# Side chains at the interface of a nanobody and an AsnC/Lrp family protein

The target is a protein containing the ligand binding domain of the AsnC/Lrp transcription regulators.

Target sequence: MRKVWAYVFVTTREPQKVARSIRKIRGVVKADALFGTPDLIALVEGSDIANMDAVIDKISLVPKVQGTDSKVARWIQ

Its site spans a helix, a strand and nearby loop residues, and the binder designed against it is a nanobody.

Starting nanobody sequence: EVQLVESGGGLVQPGGSLTLSCAASGFTVSSYTMAWYRQAPGKKRELVAGINSTGYTAYMDSVKGRFTISRDNAKNSVYLQMNSLRAEDTAVYYCARLSRSGVTTITHRHWGQGTLVTVSS

Folding the sequences together gives this model.
Amino acid sequence: MRKVWAYVFVTTREPQKVARSIRKIRGVVKADALFGTPDLIALVEGSDIANMDAVIDKISLVPKVQGTDSKVARWIQ
Amino acid sequence: EVQLVESGGGLVQPGGSLTLSCAASGFTVSSYTMAWYRQAPGKKRELVAGINSTGYTAYMDSVKGRFTISRDNAKNSVYLQMNSLRAEDTAVYYCARLSRSGVTTITHRHWGQGTLVTVSS
Repeated sequence: MRKVWAYVFVTTREPQKVARSIRKIRGVVKADALFGTPDLIALVEGSDIANMDAVIDKISLVPKVQGTDSKVARWIQ
Repeated sequence: EVQLVESGGGLVQPGGSLTLSCAASGFTVSSYTMAWYRQAPGKKRELVAGINSTGYTAYMDSVKGRFTISRDNAKNSVYLQMNSLRAEDTAVYYCARLSRSGVTTITHRHWGQGTLVTVSS
């Protein structure tokens, strides 16, 4: 079994409220409001790249999300 | 060329209904996340509803149960059915395409010109 992961940096003026909303999305492992920039970080997992991309798209549709910037984590033996 | 053309806005009484349409050209709507945003005078533009390529839908809290986003792939169009309209729904409504050039990049929004919805007694 191989999972894929991404760190999603989220821009929002309401990081605590948005983090609570993002945590409800299936595939979001954790989401934390940050002190400073970026406002929020989420860890996203998927069964493959397409599934993970769909999770990131759902984050983009959370109310009060102004922007996202995501980085795919690579598994290196 | 990517184009989004909104229509269906107008004046409606509180409690009334409107259907907004977004006709897309230059891309296939079913391949992208599509969304409706609105902007009232003096306020920031806010997400109202969205639909992604797999059919997942999301709504802002104040419109849940009243608004429905849908798409018609044959007409390459996205719709917003607005029921039980209230004065606070008065805004210019914008259709948007959300895109990324890969999983590891910033989400960009391409906007239409907007259609005005006025809810007034």

Numbering runs sequentially along each chain and follows no antibody scheme. The target helix offers acidic D53 and D57, basic K58, small polar S60, and hydrophobic I56 and L61. The target strand runs from Q66 to V72.

At the start, binder residues T33 in CDR1, L47 in the framework, and Y56 and A58 in CDR2 gather around target L61. In CDR3, binder R100 forms salt bridges with target D53 and D57, while the stretch from V103 to R109 follows the target strand. All structures and binding effects here are computed, so however plausible they seem, none is a measurement. Each variant makes one swap in the nanobody and is compared with the baseline, the best design so far.

1. What happens with T to Q at position 107, in CDR3? The variant ranks lower. The threonine hydrogen bonds to target S60 and T68, and its backbone pairs with that of T68. With glutamine, the nanobody cannot be placed reliably on the target. Both side chains are polar, but glutamine holds its polar group farther out, perhaps too far for partners this close.

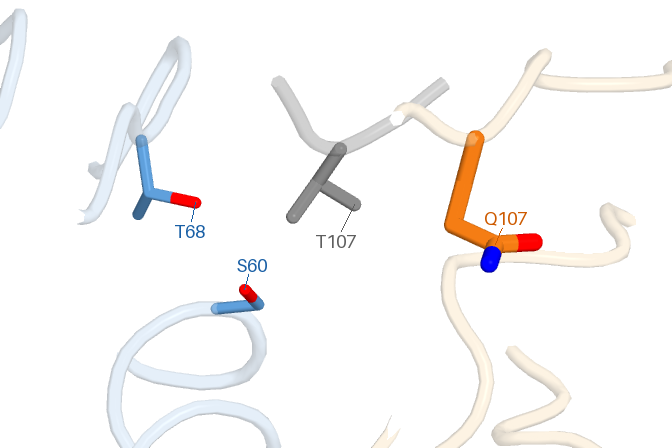
T to Q at position 107, overlaid on the baseline pose, with the old side chain gray, the new one orange, and target S60 and T68 blue. Only one of the repeated predictions is pictured each time, with dashes for its possible hydrogen bonds; the description keeps to bonds found in a majority of the models.

2. How does V to S at position 103, also in CDR3, fare? It is predicted to bind worse. The valine rests against target V72, one hydrophobic side chain on another, whereas the serine variant has no dependable binding geometry. A likely reading is that a small hydroxyl side chain cannot cover this nonpolar spot.

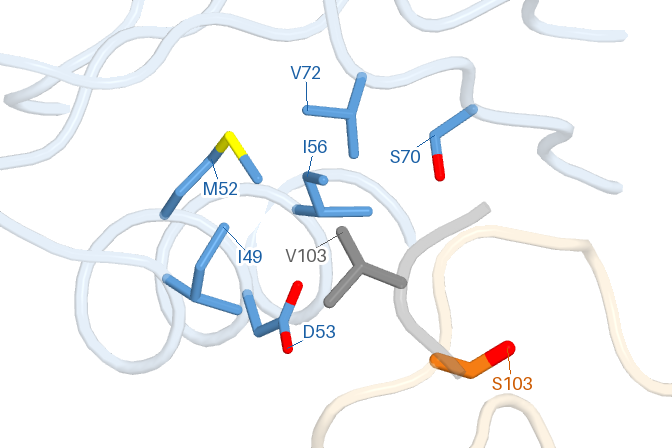
V to S at position 103, with target I49, M52, D53, I56, S70 and V72.

3. And what of serine farther along the loop, I to S at position 106? This variant ranks about the same, so the baseline stays. Isoleucine lies against target D69, and serine hydrogen bonds to that same aspartate. One kind of contact seems to make up for the other, which is reasonable beside a charged residue.

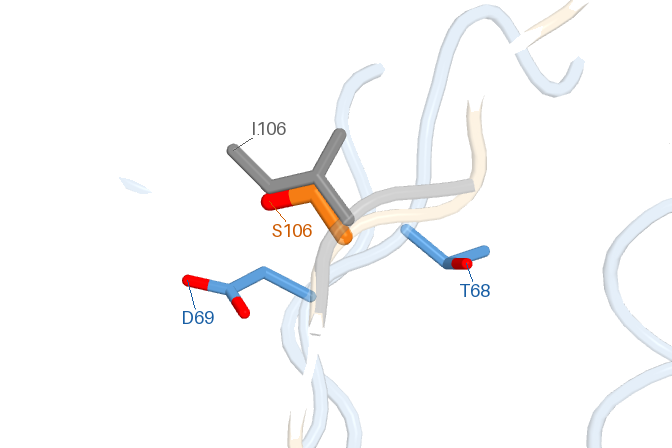
I to S at position 106, beside target T68 and D69.

4. What does I to T at position 106 do? Predicted binding is essentially unchanged, and the isoleucine is kept. Threonine hydrogen bonds to target D69 through both side chain and backbone, and binder T105 gains a backbone pairing with target S70. Extra hydrogen bonds need not bring a net gain, since polar groups give up bonds to water to form them.

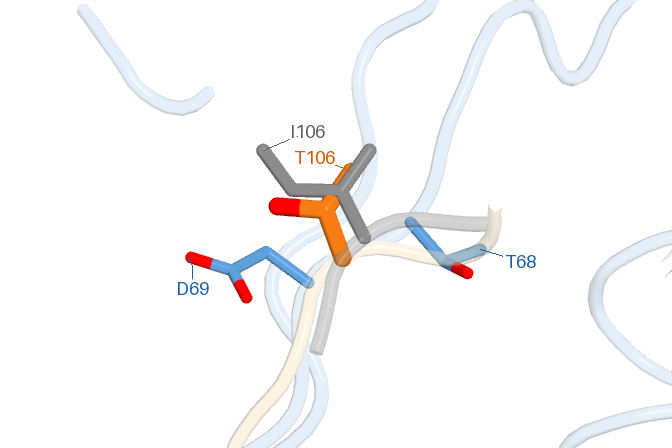
I to T at position 106, beside target T68 and D69.

5. What follows from R to F at position 109, late in CDR3? The swap is predicted to destabilize the complex. Arginine donates a hydrogen bond to the backbone of target Q66. A phenyl ring has no such donor, which may account for the loss, although the variant's placement is too uncertain to show where the ring goes.

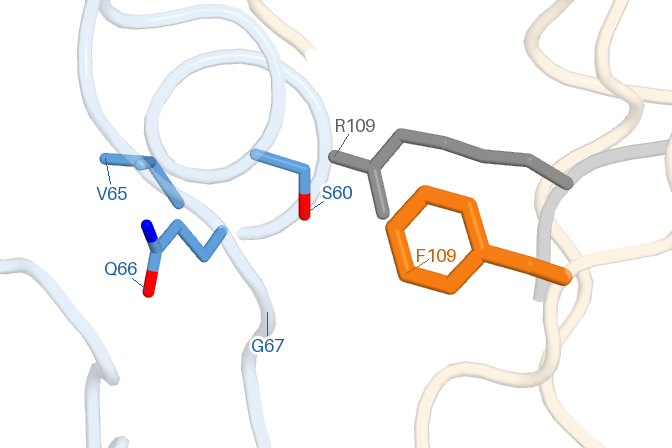
R to F at position 109, with target S60, V65, Q66 and G67.

6. How about L to D at position 98, early in CDR3? The ranking falls. The leucine only grazes target S60 and L61, yet with aspartate no trustworthy complex emerges. So slight a contact explains little. A charge may be unwelcome near target L61, or the leucine may help support its own loop.

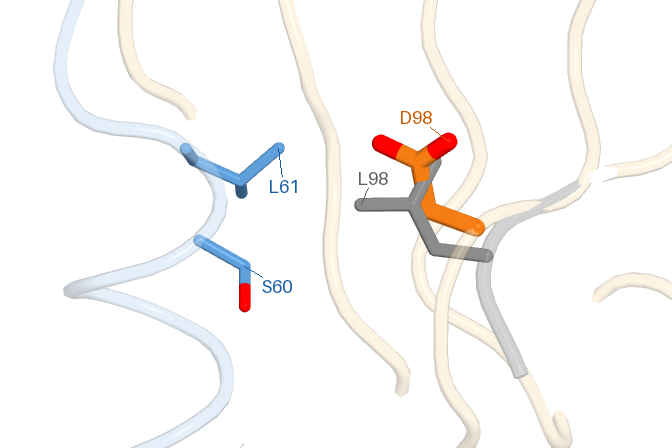
L to D at position 98, overlaid on the baseline pose, with target S60 and L61.

7. What should we expect from V to K at position 103? It ranks lower than the baseline. Valine's contact with target V72 gives way to an unsettled binding arrangement. Short, polar serine and long, charged lysine have now both lost here, suggesting that this spot prefers a compact hydrophobic group.

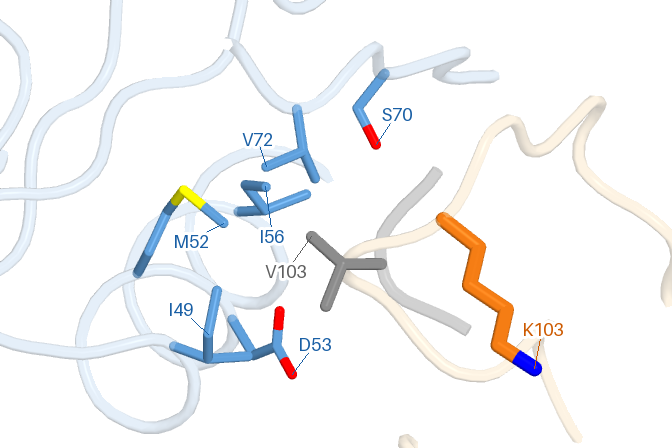
V to K at position 103, with target I49, M52, D53, I56, S70 and V72.

8. Where does T to Y at position 105, in the middle of CDR3, land? It comes out roughly level and is not carried forward. Threonine merely brushes target T68, D69 and S70. Tyrosine hydrogen bonds to target D53 and lies against D53, I56, S70 and V72. The contacts do not explain why this broader footprint earns nothing.

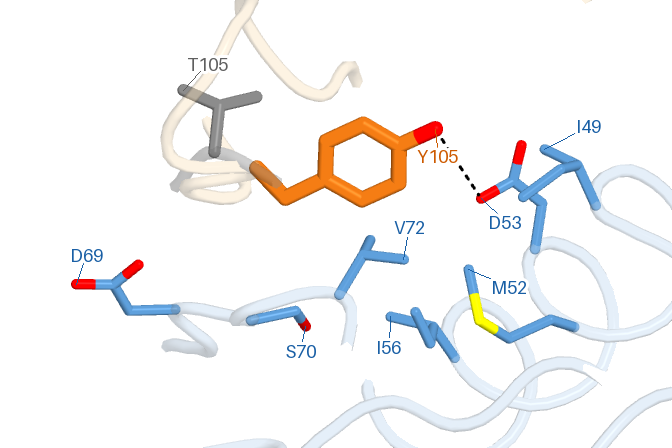
T to Y at position 105, with target I49, M52, D53, I56, D69, S70 and V72.

9. What about a charge at the same place, T to K at position 105? This variant is predicted to bind worse. Threonine has only light contacts with the target strand to lose, and the lysine variant yields no reliable structure, so the cause is unclear. Although target D53 and D69 are nearby, a positive charge alone is apparently not enough.

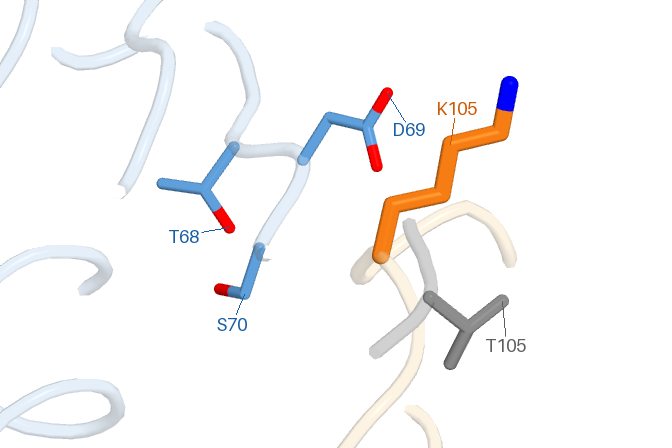
T to K at position 105, with target T68, D69 and S70.

10. How does the complex respond to R to S at position 109? It is predicted to be less stable. The arginine reaches the backbone of target Q66, while the serine variant cannot be positioned with confidence. Serine can donate a hydrogen bond but is short. Taken with phenylalanine, it suggests that the position needs both reach and a donor.

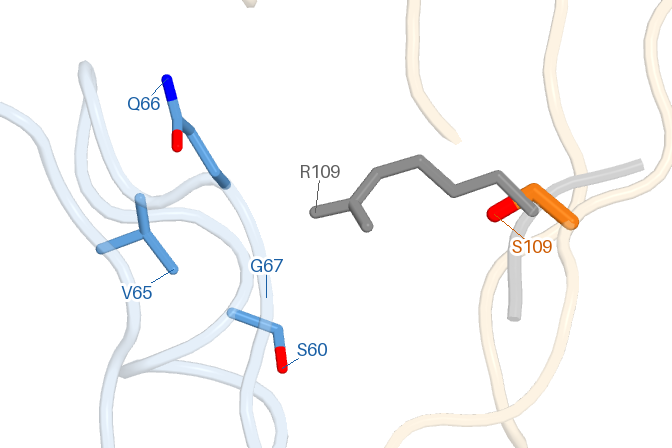
R to S at position 109, overlaid on the baseline pose, with target S60, V65, Q66 and G67.

11. Turning to CDR2, what comes of A to R at position 58? The swap ranks lower. Alanine sets its methyl group against target L61, and with arginine the mode of binding becomes uncertain. Several binder residues share that leucine, so a long, charged side chain probably crowds them.

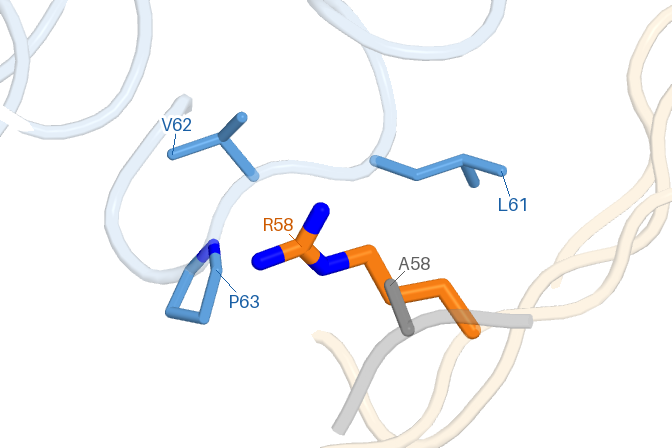
A to R at position 58, with target L61, V62 and P63.

12. What is the effect of Y to K at position 56, also in CDR2? Binding is predicted to worsen. The tyrosine leans on target K58 and L61, and no convincing arrangement is found with lysine. A ring suits both a leucine and the hydrocarbon stem of a lysine. The swap plausibly gives up that fit while bringing a like charge toward target K58.

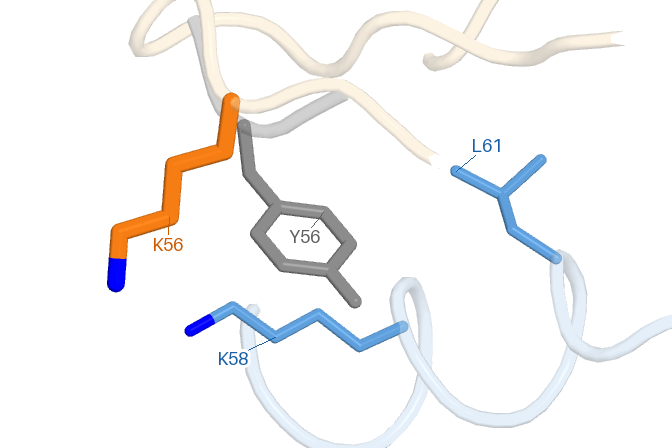
Y to K at position 56, overlaid on the baseline pose, with target K58 and L61.

13. Back in CDR3, how does T to L at position 107 do? It ranks higher and becomes the baseline. Leucine gives up threonine's side-chain hydrogen bonds to target S60 and T68, nestles against both residues instead, and keeps the backbone pairing with T68. Elsewhere, binder T105 gains a hydrogen bond to target S70 and binder R109 gains one to the backbone of target V65, while binder R100 loses its bond to the backbone of target D53. Polar residues have carbon surfaces too, and covering them snugly seems to be worth more here than bonding to their hydroxyls.

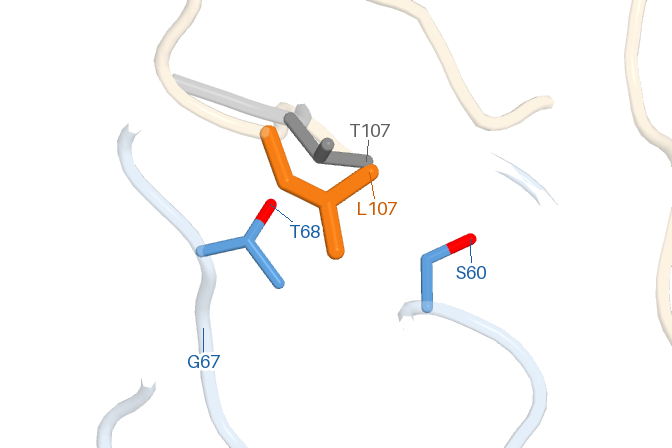
T to L at position 107, with target S60, G67 and T68.

14. With binder L107 in place, what does T to R at position 105 bring? It is predicted to stabilize the complex and is carried forward. In this baseline the threonine hydrogen bonds to target S70. Arginine also holds S70, with bonds that include a backbone pairing, and adds a salt bridge to target D53, linking strand and helix. Binder R100 regains its bond to the backbone of D53. Arginine's broad, flat tip may make connections that lysine cannot, though lysine is tested on a different baseline, so the comparison is imperfect.

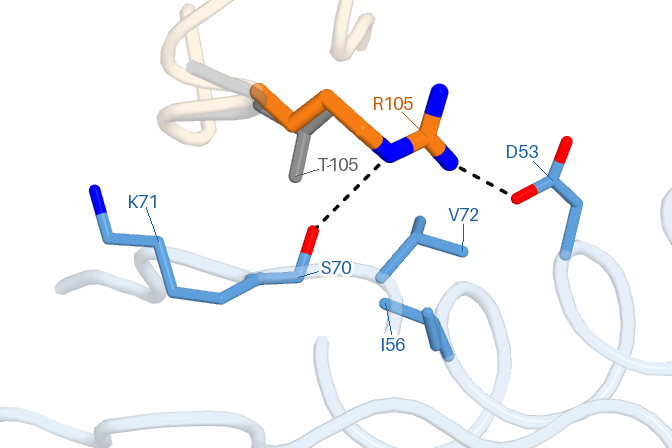
T to R at position 105, with target D53, I56, S70, K71 and V72.

15. What happens in CDR2 with A to L at position 58? The variant ranks far lower. The alanine now only skims target L61, and a larger hydrophobic group might seem able to close the gap, but the leucine variant has no credible placement. Since arginine also loses here, limited room is a likelier explanation than charge alone.

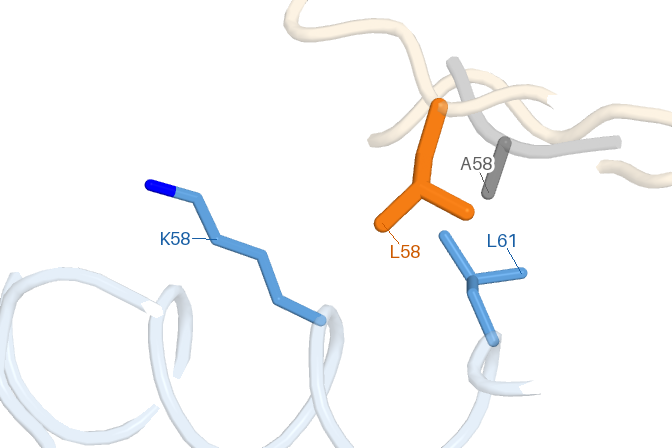
A to L at position 58, with target K58 and L61.

16. How does L to D at position 107 compare with the baseline? It is predicted to bind far worse. Leucine covers target S60, G67 and T68, whereas aspartate leaves the complex poorly defined. Pressing a carboxylate against this uncharged patch would presumably strip it of water without supplying a countercharge.

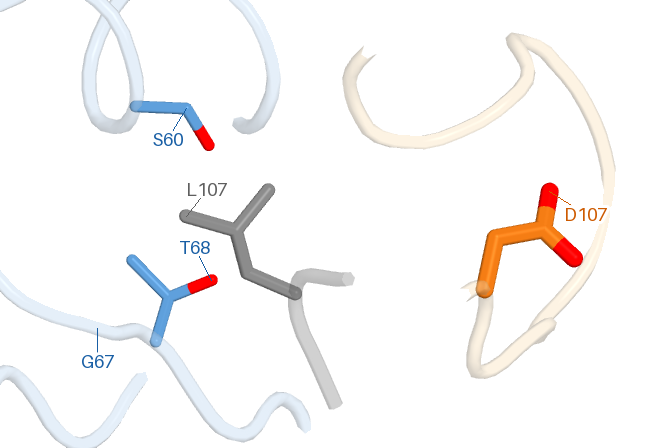
L to D at position 107, overlaid on the baseline pose, with target S60, G67 and T68.

17. And what of a ring there, L to H at position 107? The swap is predicted to destabilize the complex greatly. Leucine's fit across target S60, G67 and T68 is replaced by no arrangement that can be trusted. Histidine has similar bulk but is flat and polar, so size alone does not appear to satisfy this position.

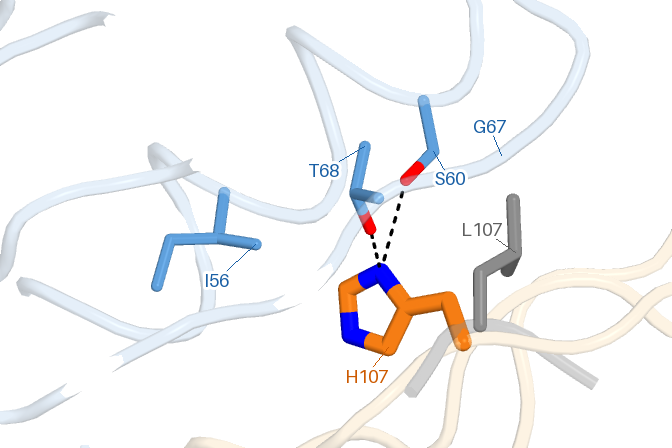
L to H at position 107, with target I56, S60, G67 and T68.

18. What results from N to T at position 52, in CDR2? The variant ranks far higher and becomes the baseline. Asparagine makes only glancing contact with target A54, D57, K58 and L61, while threonine sits against D57. Its neighbors adjust: binder A58 settles back onto target L61, binder Y56 comes off that leucine, and binder T33 loses its hydrogen bond to target D57. The compact, branched side chain may seat CDR2 better on the helix, but these modest exchanges do not fully explain so large a gain.

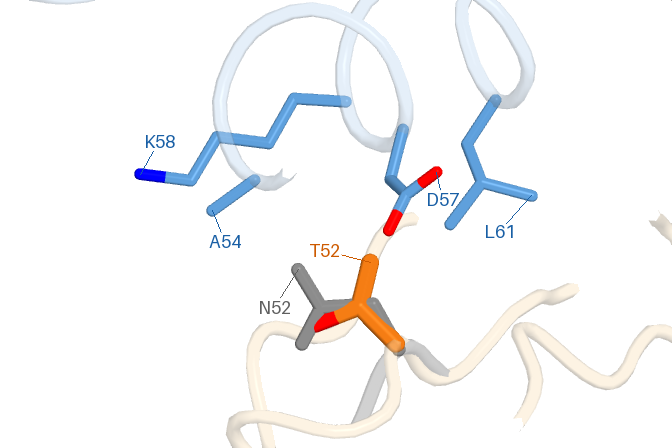
N to T at position 52, with target A54, D57, K58 and L61.

19. Where does L to S at position 107 stand? It ranks far lower, and the leucine stays. Serine keeps the backbone pairing with target T68, still touches that residue and adds a hydrogen bond to its backbone, but it no longer covers target S60 and G67. Binder R100 trades its bond to the backbone of target D53 for close contact with that residue, and binder R105 loses one of its backbone hydrogen bonds to target S70. As with the other swaps here, the inference is that polar contacts cannot replace leucine's nonpolar bulk.

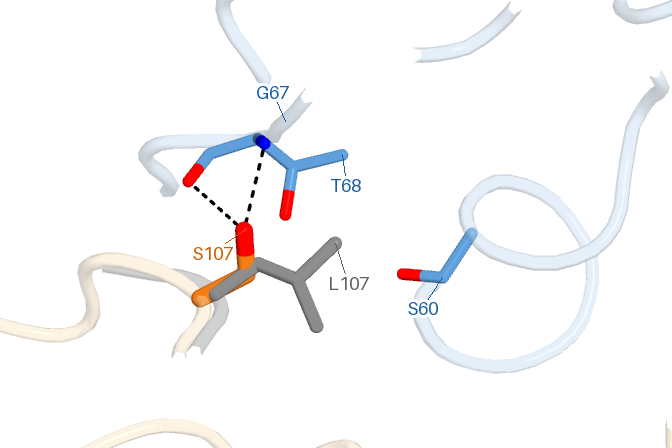
L to S at position 107, with target S60, G67 and T68.

The best design overall is variant 18, which carries T to L at position 107, T to R at position 105 and N to T at position 52. It ranks far higher than the start, and its interface is predicted with confidence.

Final nanobody sequence: EVQLVESGGGLVQPGGSLTLSCAASGFTVSSYTMAWYRQAPGKKRELVAGITSTGYTAYMDSVKGRFTISRDNAKNSVYLQMNSLRAEDTAVYYCARLSRSGVTRILHRHWGQGTLVTVSS

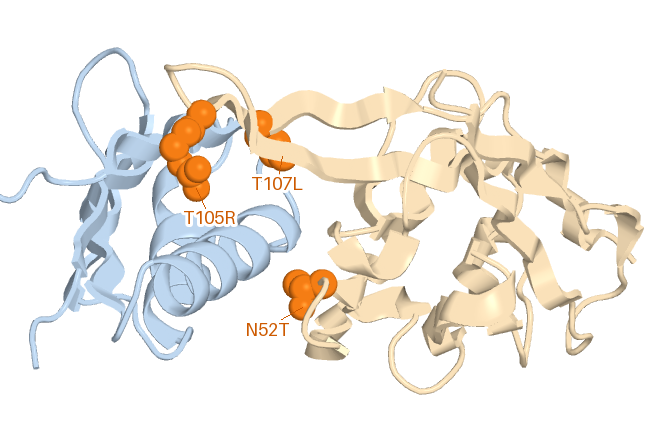
The whole final complex, with the target pale blue, the nanobody pale orange, and the side chains that differ from the start as orange spheres.

So what does this target want from a binder? Along the target strand, the predictions favor a CDR3 that pairs backbone to backbone, binder 105 with target S70 and binder 107 with target T68. They favor leucine at 107 to cover target S60, G67 and T68, and arginine at 109 to reach the backbone of target V65 and Q66. Valine is preferred at binder 103, although its contact with target V72 is not among those of the final interface. Binder 106 is tolerant, accepting isoleucine, serine or threonine about equally.

On the target helix, the predictions favor arginine at binder 105, which joins binder R100 at target D53 while R100 also bridges to target D57. They favor compact residues in CDR2, threonine at 52 against target D57 and alanine at 58 against target L61, along with tyrosine at 56 against target K58. Binder T33 and L47 also touch target L61, but like R100 they are never varied, so their importance is inferred from structure alone.

The predictions argue against polar or charged side chains at binder 103 and 107, bulk at 58, aspartate at 98, lysine at 56 or 105, and a residue at 109 that lacks either reach or a hydrogen bond donor. Across this site, they appear to reward a side chain that fits its spot more reliably than one that simply adds hydrogen bonds.